The target was protease synthase and sporulation negative regulatory protein PAI 1, from Bacillota.

Target sequence: MDKVNIRECKYEDLIKVEKLQRKWANEDITYGFVPAKLSYLESKLGKYFLVAELDNNIIGFVYGTIHEAKNMSIIPNGQFYIEIDDIYILAESRKKGLGSILLDKILEVAKENGIEKSLVYSATKDMDNVIDFYKKHNYKTWYIQMFKD

Starting antibody Fv, with heavy (HC) and light (LC) chains each numbered sequentially: VH: QVQLVQSGGEVKKPGASVKVSCKASGYDLDEYDMSWVRQAPGQGLEWMGWIFTYNGKTNYEQKFQGRVTMTTDTSTGTAYMELRSLTSDDTAVYYCARGLEQRRYPFDPDAMGVWGQGTTVTVSS VL: DIQLTQSPDSLAVSLGERATINCKSSQSVLWGPREKNLLAWYQQKPGQPPKLLIYWAYSRHSGVPDRFSGSGSGTDFTLTISSLQAEDVAVYYCQQYYSFPFTFGGGTKVDIK

Here is the predicted structure of the unmutated complex.
């Protein structure tokens, strides 16, 4: 019944994605989060910037960047990987598997271009759930950074 | 196209203050962090402090704590560095320097990719 | 605070020859989260502001000629100019941006022999 369309982000979608960035900031769920501006989002347009669309509304997005590995302990020099830069689902649309659908799709697009390795970094205030999410997608923990007040 | 244009040189007496401006053009000031660096005549580079221009968070080198203030005015796209209680040891060229990459997280350190032309401050009695 | 020691203080190299500048850090500048060495190299010509050459110890900034390369890891870093040109006469600074306060090396003056 719910027909969510996962597609490449278009220029005309950027205002709506920027609004979601501000909603993410206002939720205060990520340490030090700065919402992306239109110019930054425009620079990310391409096959690695996807939106989740429902009834002409953008309810989530993901984008990533392709990097060549150099001097990393987990990826051999010269191999390419996709870093997931931001992934976000509108709060009222969460817990319906949309985050997994977005992640699966961007990884599928990367694989179609010969890129099978991926990294993510998170400063989430809900680390246990974020770790569980990525482990469900076969990510392994590389390191954890912790602080004490 | 991307450019940092600083205010003109100044001559000051000991005990005075100086406020150097740094006008950003070709980008939005609050998209990148900024450092201030000075260079005394014939000497090397000395980092003074850093400001995360999005929220105004600062980190000052200890020798300047209490007499330096770094601020921004996003409506004019201008960053400022004010140094108070000047002595002759403060005679230097003062540079503003923008971070290399657009900063999404204030905890990610960055190199200094774009530099202003410098402002000469001379402190003499 | 992380101290950076450059060597030599000055260097004279014939045109077209290789120039090598060393920078030693008092502590590792390897950023664990991304496994990047947070060390930069700057070029400064008389009367000009510094210009970024290298970041992450070995990545050339946009527009920097291929003859400039950086290497090293942890505490020991090198800037190499593979074939010195007349316009490369300058003072070169290393800088760590691993932790506050950011610090610069003392500089290395490169001249033509």
């Amino acid at each position: 019944m719910d027909k969510v369309n996962i597609r490449e982000c278009k220029y005309e979608d950027l205002i709506k994605v920027e609004k979601l960035q501000r909603k993410w900031a206002n939720e205060d769920i990520t340490y030090g989060f700065v919402p992306a501006k239109l110019s930054y989002l425009e620079s990310k347009l391409g096959k690695y910037f996807l939106v989740a669309e429902l009834d002409n509304n953008i309810i989530g997005f993901v984008y990533g960047t392709i990097h060549e590995a150099k001097n990393m302990s987990i990826i051999p020099n010269g191999q390419f990987y996709i870093e997931i830069d931001d992934i976000y689902i509108l709060a009222e649309s969460r817990k319906k598997g949309l985050g997994s659908i977005l992640l699966d799709k961007i990884l599928e697009v990367a694989k179609e271009n010969g890129i099978e390795k991926s990294l993510v970094y998170s400063a989430t205030k809900d680390m246990d759930n974020v770790i569980d999410f990525y482990k469900k997608h076969n990510y392994k923990t590389w390191y954890i950074q912790m602080f004490k007040d | 196209q991307v450019q940092l244009v600083q205010s003109g040189g100044e001559v000051k007496k000991p005990g005075a203050s100086v406020k150097v401006s740094c006008k950003a053009s070709g980008y939005d000031l609050d998209e990148y962090d900024m450092s201030w660096v000075r260079q005394a005549p014939g000497q090397g580079l000395e980092w003074m402090g850093w400001i995360f221009t999005y929220n105004g968070k600062t980190n000052y080198e200890q020798k300047f704590q209490g007499r330096v203030t770094m601020t921004t005015d996003t409506s004019t796209g201008t960053a400022y560095m004010e140094l108070r209680s000047l002595t002759s040891d403060d005679t230097a060229v003062y540079y503003c320097a923008r971070g290399l990459e657009q900063r999404r997280y204030p905890f990610d350190p960055d190199a200094m990719g774009v530099w202003g032309q410098g402002t000469t401050v001379t402190v003499s009695s | 605070d992380i101290q950076l020691t450059q060597s030599p203080d000055s260097l004279a190299v014939s045109l077209g020859e290789r120039a090598t500048i060393n920078c030693k850090s008092s502590q590792s500048v390897l950023w664990g989260p991304r496994e990047k060495n947070l060390l930069a190299w700057y070029q400064q010509k008389p009367g000009q502001p510094p210009k970024l050459l290298i970041y992450w110890a070995y990545s050339r900034h946009s527009g920097v000629p291929d003859r400039f390369s950086g290497s090293g890891s942890g505490t020991d870093f090198t800037l190499t100019i593979s074939s010195l040109q007349a316009e490369d006469v300058a003072v070169y600074y290393c800088q760590q941006y691993y932790s506050f306060p950011f610090t610069f090396g003392g500089g290395t003056k490169v001249d033509i022999k």

All structures and outcomes here came from computed predictions, not from measurements of binding.

## Trial 1: LC P33I

LC Pro33, in CDR-L1, lay against target Tyr143 and made a backbone hydrogen bond with it. With the swap P33I, the antibody was predicted to bind worse. No reliable pose emerged, but the proline ring may have held the loop in a shape that suited the tyrosine.

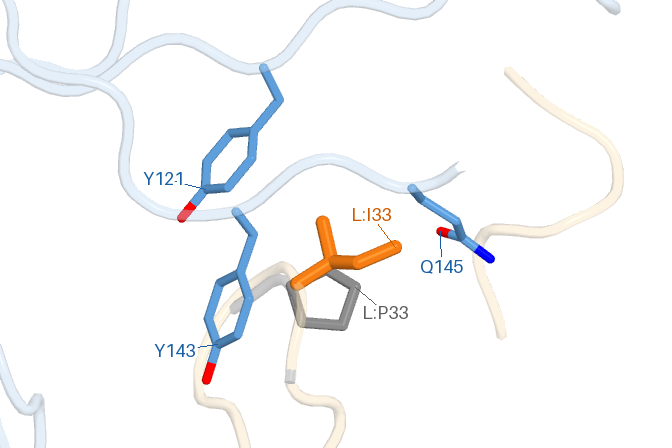
LC P33I beside target Tyr121, Tyr143 and Gln145, with the old side chain gray, the new one orange and target residues blue. Here and below, any dashes link polar atoms that lie close in one sampled model; the discussion ignores those that don't recur across predictions.

## Trial 2: HC D28R

The swap D28R reversed the charge of HC Asp28, a CDR-H1 residue that only grazed target Lys37. The predicted effect was negative. The variant could not be placed with confidence, though repulsion between arginine and lysine was a plausible cause.

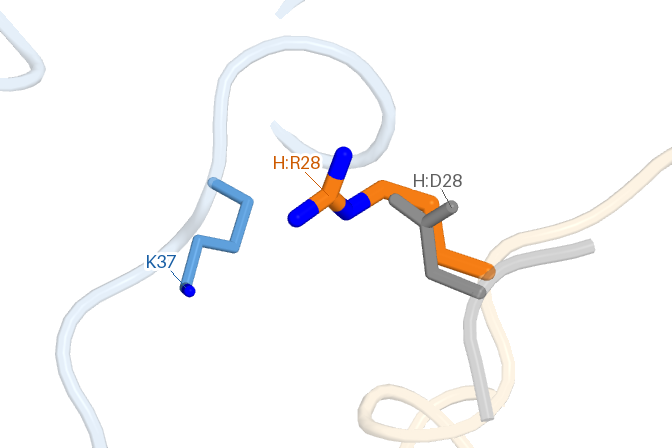
HC D28R near target Lys37.

## Trial 3: LC R34W

LC Arg34 formed a salt bridge with target Glu83 and rested on target Tyr121. Swapping it for tryptophan was predicted to be harmful. The new contacts were uncertain, but a bulky, neutral ring could not have kept the salt bridge and may have fitted poorly.

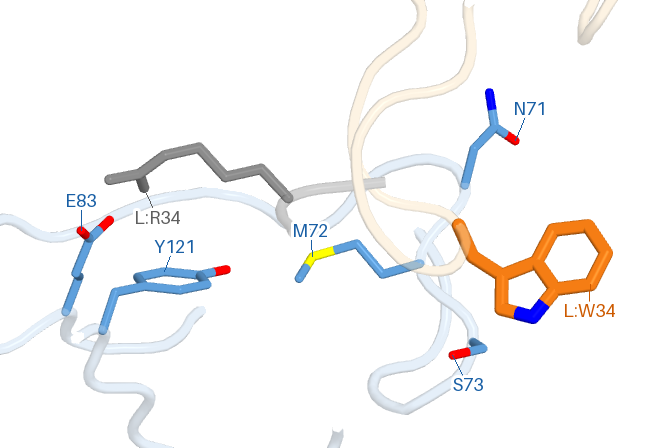
LC R34W laid onto the earlier design's pose, among target Asn71, Met72, Ser73, Glu83 and Tyr121.

## Trial 4: LC R34K

The same LC arginine, touching target Glu83 and Tyr121, was next swapped for lysine. Predicted binding was about the same, and the starting design was retained. Lysine kept the tyrosine contact without the salt bridge, suggesting that a long, flexible, positive side chain mattered more than that particular ion pair.

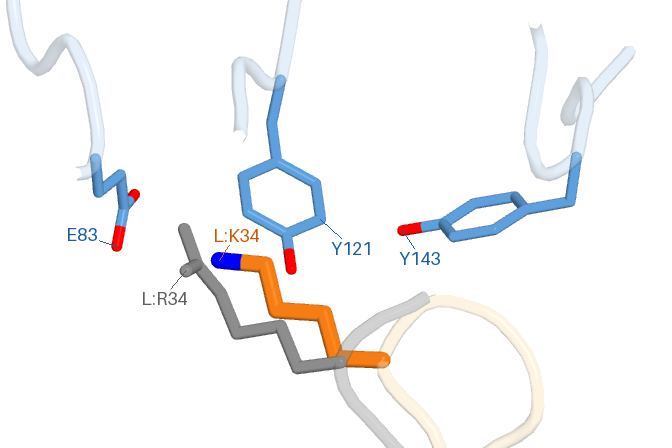
LC R34K with target Glu83, Tyr121 and Tyr143.

## Trial 5: HC R103P and LC G32F

Two swaps came together: HC R103P in CDR-H3, where arginine brushed target Val34, and LC G32F, where glycine brushed target Tyr143. The pair was superior by the score and became the best design so far.

LC Phe32 settled against target Trp142 and Tyr143. HC Pro103 still made little contact, but neighboring HC Gln102 gained hydrogen bonds to the target backbone at Pro35 and Lys37. Aromatic packing, a stiffer CDR-H3 or both could have helped; this trial could not separate them.

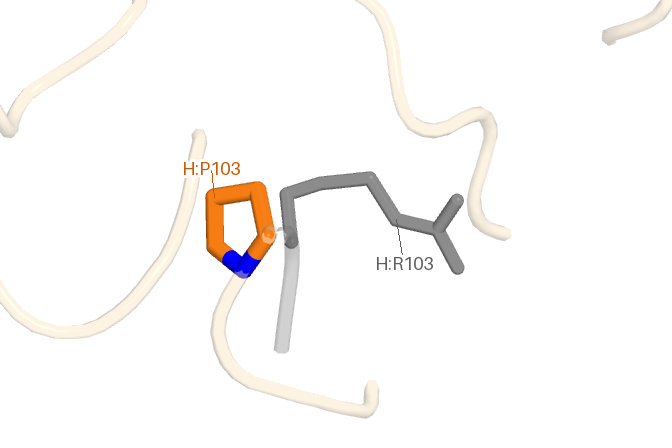
HC R103P, with no target residue close enough to be drawn.

## Trial 6: LC F32L

The swap F32L removed the LC ring that lay on target Trp142 and Tyr143. It was predicted to be harmless, although phenylalanine stayed in the design. Leucine lost that packing and made a backbone hydrogen bond with Tyr143, so the ring appeared dispensable.

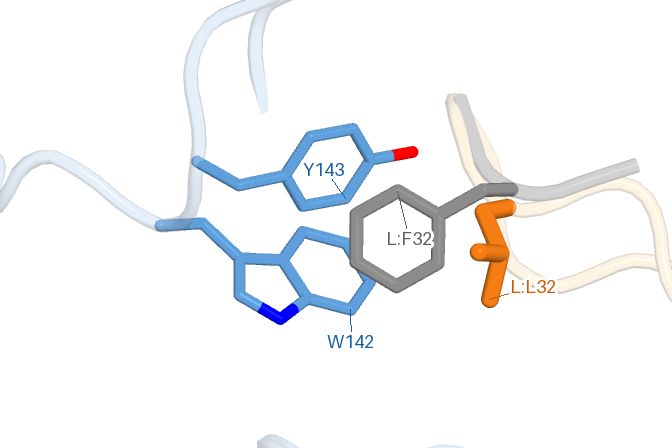
LC F32L beside target Trp142 and Tyr143.

## Trial 7: HC F107W

HC Phe107, in CDR-H3, had no consistent contact with the target. The F107W variant was predicted to bind far better and was carried forward. Tryptophan lay against target Tyr31, Gly32 and Ala123, probably because its larger ring system reached a loop surface that phenylalanine could not. Glycine, having no side chain, lets a flat ring approach the backbone closely.

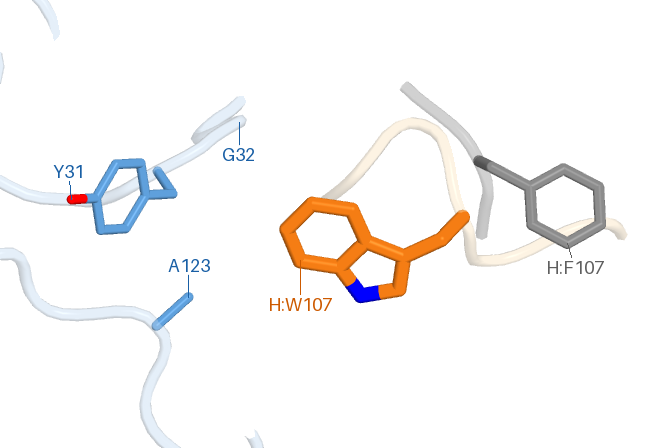
HC F107W with target Tyr31, Gly32 and Ala123.

## Trial 8: HC D33S

HC Asp33, in CDR-H1, also lacked a lasting target contact. Swapping it for serine had a strongly negative predicted effect. Serine did not engage the target either, but HC Glu101 left target Tyr40, and HC Gln102 traded its two bonds to the target backbone for one to Ser39. The aspartate may have supported CDR-H3 from within the antibody.

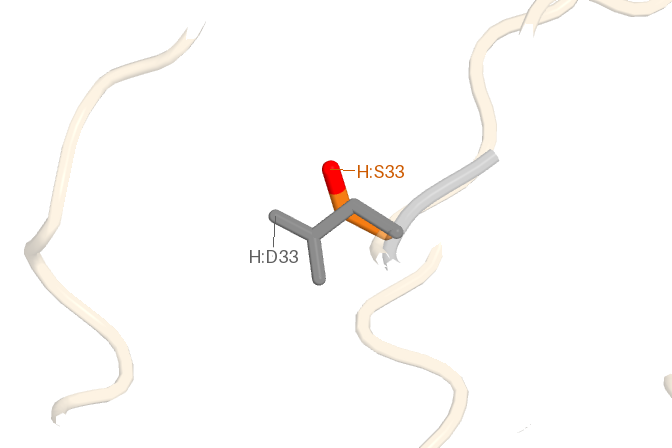
HC D33S, with no target residue near enough to show.

## Trial 9: LC Y58R

The swap Y58R replaced LC Tyr58, which leaned on target Lys70 from CDR-L2. The variant was far inferior by the score. Arginine merely skimmed target Asn71, and HC Glu101 and Gln102 shifted as in the previous trial. An aromatic ring probably suited the lysine's hydrocarbon stem better than a second positive charge did.

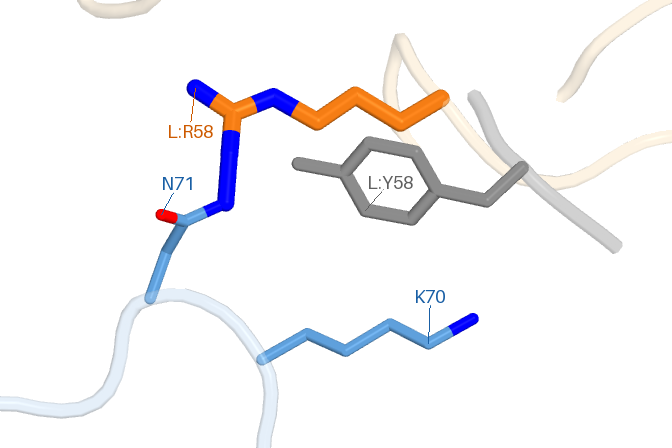
LC Y58R near target Lys70 and Asn71.

## Trial 10: HC P109Q

HC Pro109, in CDR-H3, made no persistent target contact. The swap P109Q was predicted to be helpful and joined the best design so far.

Glutamine also stayed off the target. Elsewhere, HC Glu101 gained a salt bridge with target Lys44, HC Arg104 met target Phe33, and HC Trp107 hydrogen-bonded to target Tyr121, which lost its contact with LC Arg34. Removing proline's constraint may have let the loop settle more favorably.

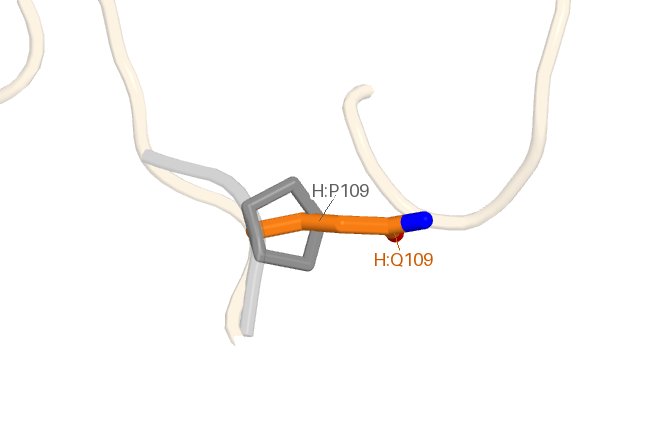
HC P109Q, with no target residue within drawing range.

## Trial 11: HC P103R

The swap P103R restored the original arginine in place of HC Pro103, which scarcely reached target Val34. This variant was predicted to bind far worse. Arginine's contact was equally faint, while HC Glu101 lost its salt bridge and HC Gln102 again moved from the target backbone to Ser39. The reversal isolated a benefit of proline in this design, most likely through loop shape.

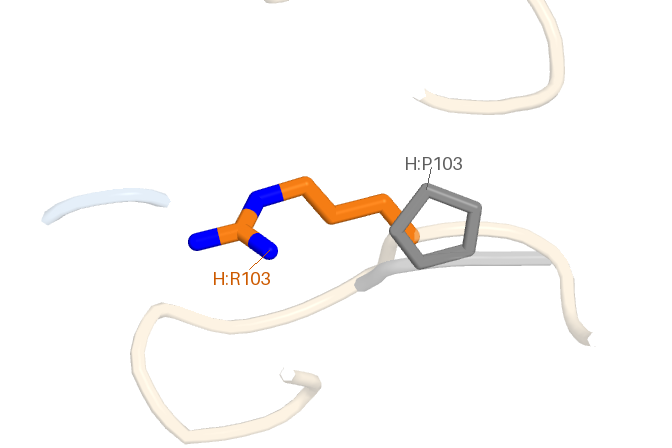
HC P103R, with no target residue close enough to appear.

## Trial 12: HC P106V

HC Pro106 sat against target Gly32 and was swapped for valine. The predicted effect was positive, and the swap was kept. Valine preserved the packing and added a hydrogen bond between its backbone and that of Gly32, plausibly using the amide hydrogen that proline lacks.

HC Glu101 and Gln102 lost the same bonds as in the previous trial, so those losses alone could not explain the earlier setbacks.

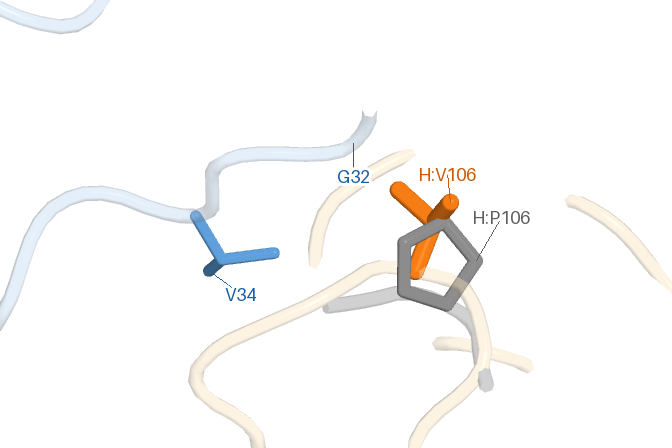
HC P106V beside target Gly32 and Val34.

## Trial 13: LC F32L

The swap F32L was repeated on the best design so far, in which LC Phe32 rested only on target Tyr143. Again the predicted effect was neutral, and phenylalanine remained. Leucine hardly touched the tyrosine, implying that close packing here contributed little.

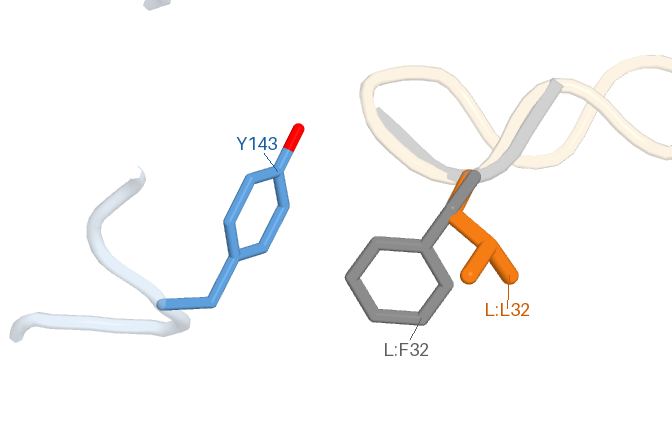
LC F32L next to target Tyr143.

## Trial 14: HC W107Y

HC Trp107 covered target Tyr31, Gly32 and Ala123. Its swap to tyrosine was inferior by the score. Like the original phenylalanine, tyrosine held no stable target contact, supporting the idea that this patch called for the reach of two fused rings.

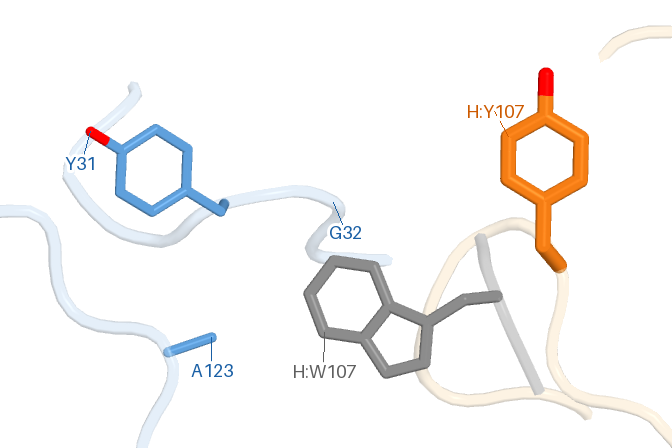
HC W107Y with target Tyr31, Gly32 and Ala123.

## Trial 15: HC R104F

HC Arg104 formed a salt bridge with target Asp86, hydrogen-bonded to target Gln21, Tyr63 and the Val34 backbone, and lay along target Ala36 and Tyr40. The swap R104F was predicted to be very harmful. No dependable pose resulted, probably because phenylalanine offered neither the charge nor the side-chain donors for this polar site.

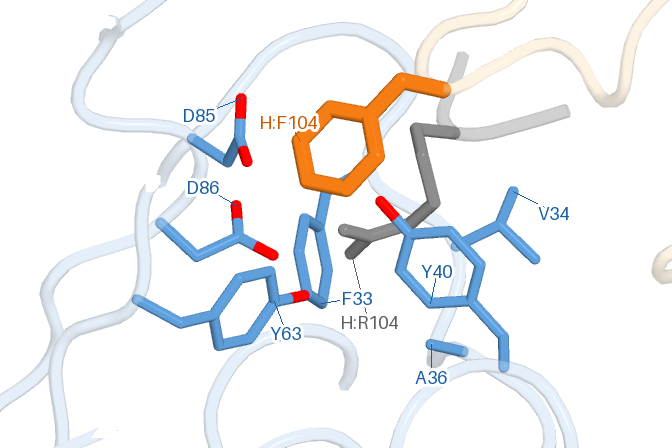
HC R104F among target Phe33, Val34, Ala36, Tyr40, Tyr63, Asp85 and Asp86.

## The final design and what the predictions favored

The best design overall came from trial 12. It carried HC R103P, P106V, F107W and P109Q with LC G32F, and was predicted to bind far better than the start, with a confidently modelled interface.

Final sequence: VH: QVQLVQSGGEVKKPGASVKVSCKASGYDLDEYDMSWVRQAPGQGLEWMGWIFTYNGKTNYEQKFQGRVTMTTDTSTGTAYMELRSLTSDDTAVYYCARGLEQPRYVWDQDAMGVWGQGTTVTVSS VL: DIQLTQSPDSLAVSLGERATINCKSSQSVLWFPREKNLLAWYQQKPGQPPKLLIYWAYSRHSGVPDRFSGSGSGTDFTLTISSLQAEDVAVYYCQQYYSFPFTFGGGTKVDIK

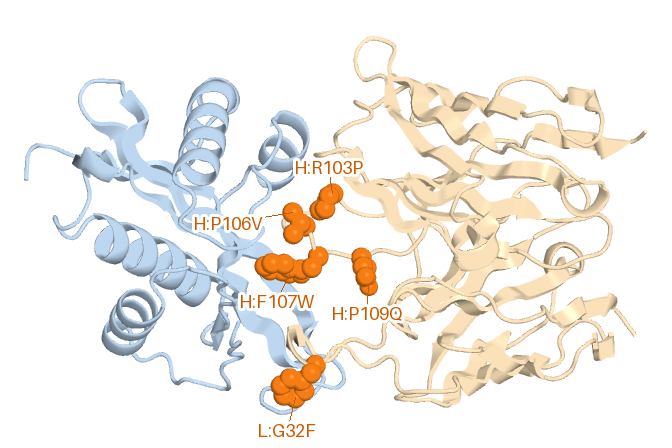
The final complex, with the target pale blue, the antibody pale orange and side chains that differ from the start as orange spheres.

The predictions favored a CDR-H3 fitted along the target loop from Tyr31 to Ala36. It worked best with arginine at HC 104 for the polar site around target Asp86, tryptophan at HC 107, and a residue at HC 106, such as valine, able to pair with the backbone of target Gly32. HC Asp33, Pro103 and Gln109 were preferred despite little or no target contact, probably for their influence on loop shape.

On the light chain, the predictions favored LC Pro33 against target Tyr143, LC Tyr58 against target Lys70, and arginine or lysine at LC 34, while LC 32 accepted phenylalanine or leucine. HC Asp30, Glu31, Phe52, Tyr54, Gln102 and Tyr105 and LC Glu35 also lined the interface but were never varied.

The swaps to avoid, by these predictions, were those that put aromatic rings in place of the salt-bridging arginines, set arginine near target Lys37 or Lys70, or shrank the ring system at HC 107.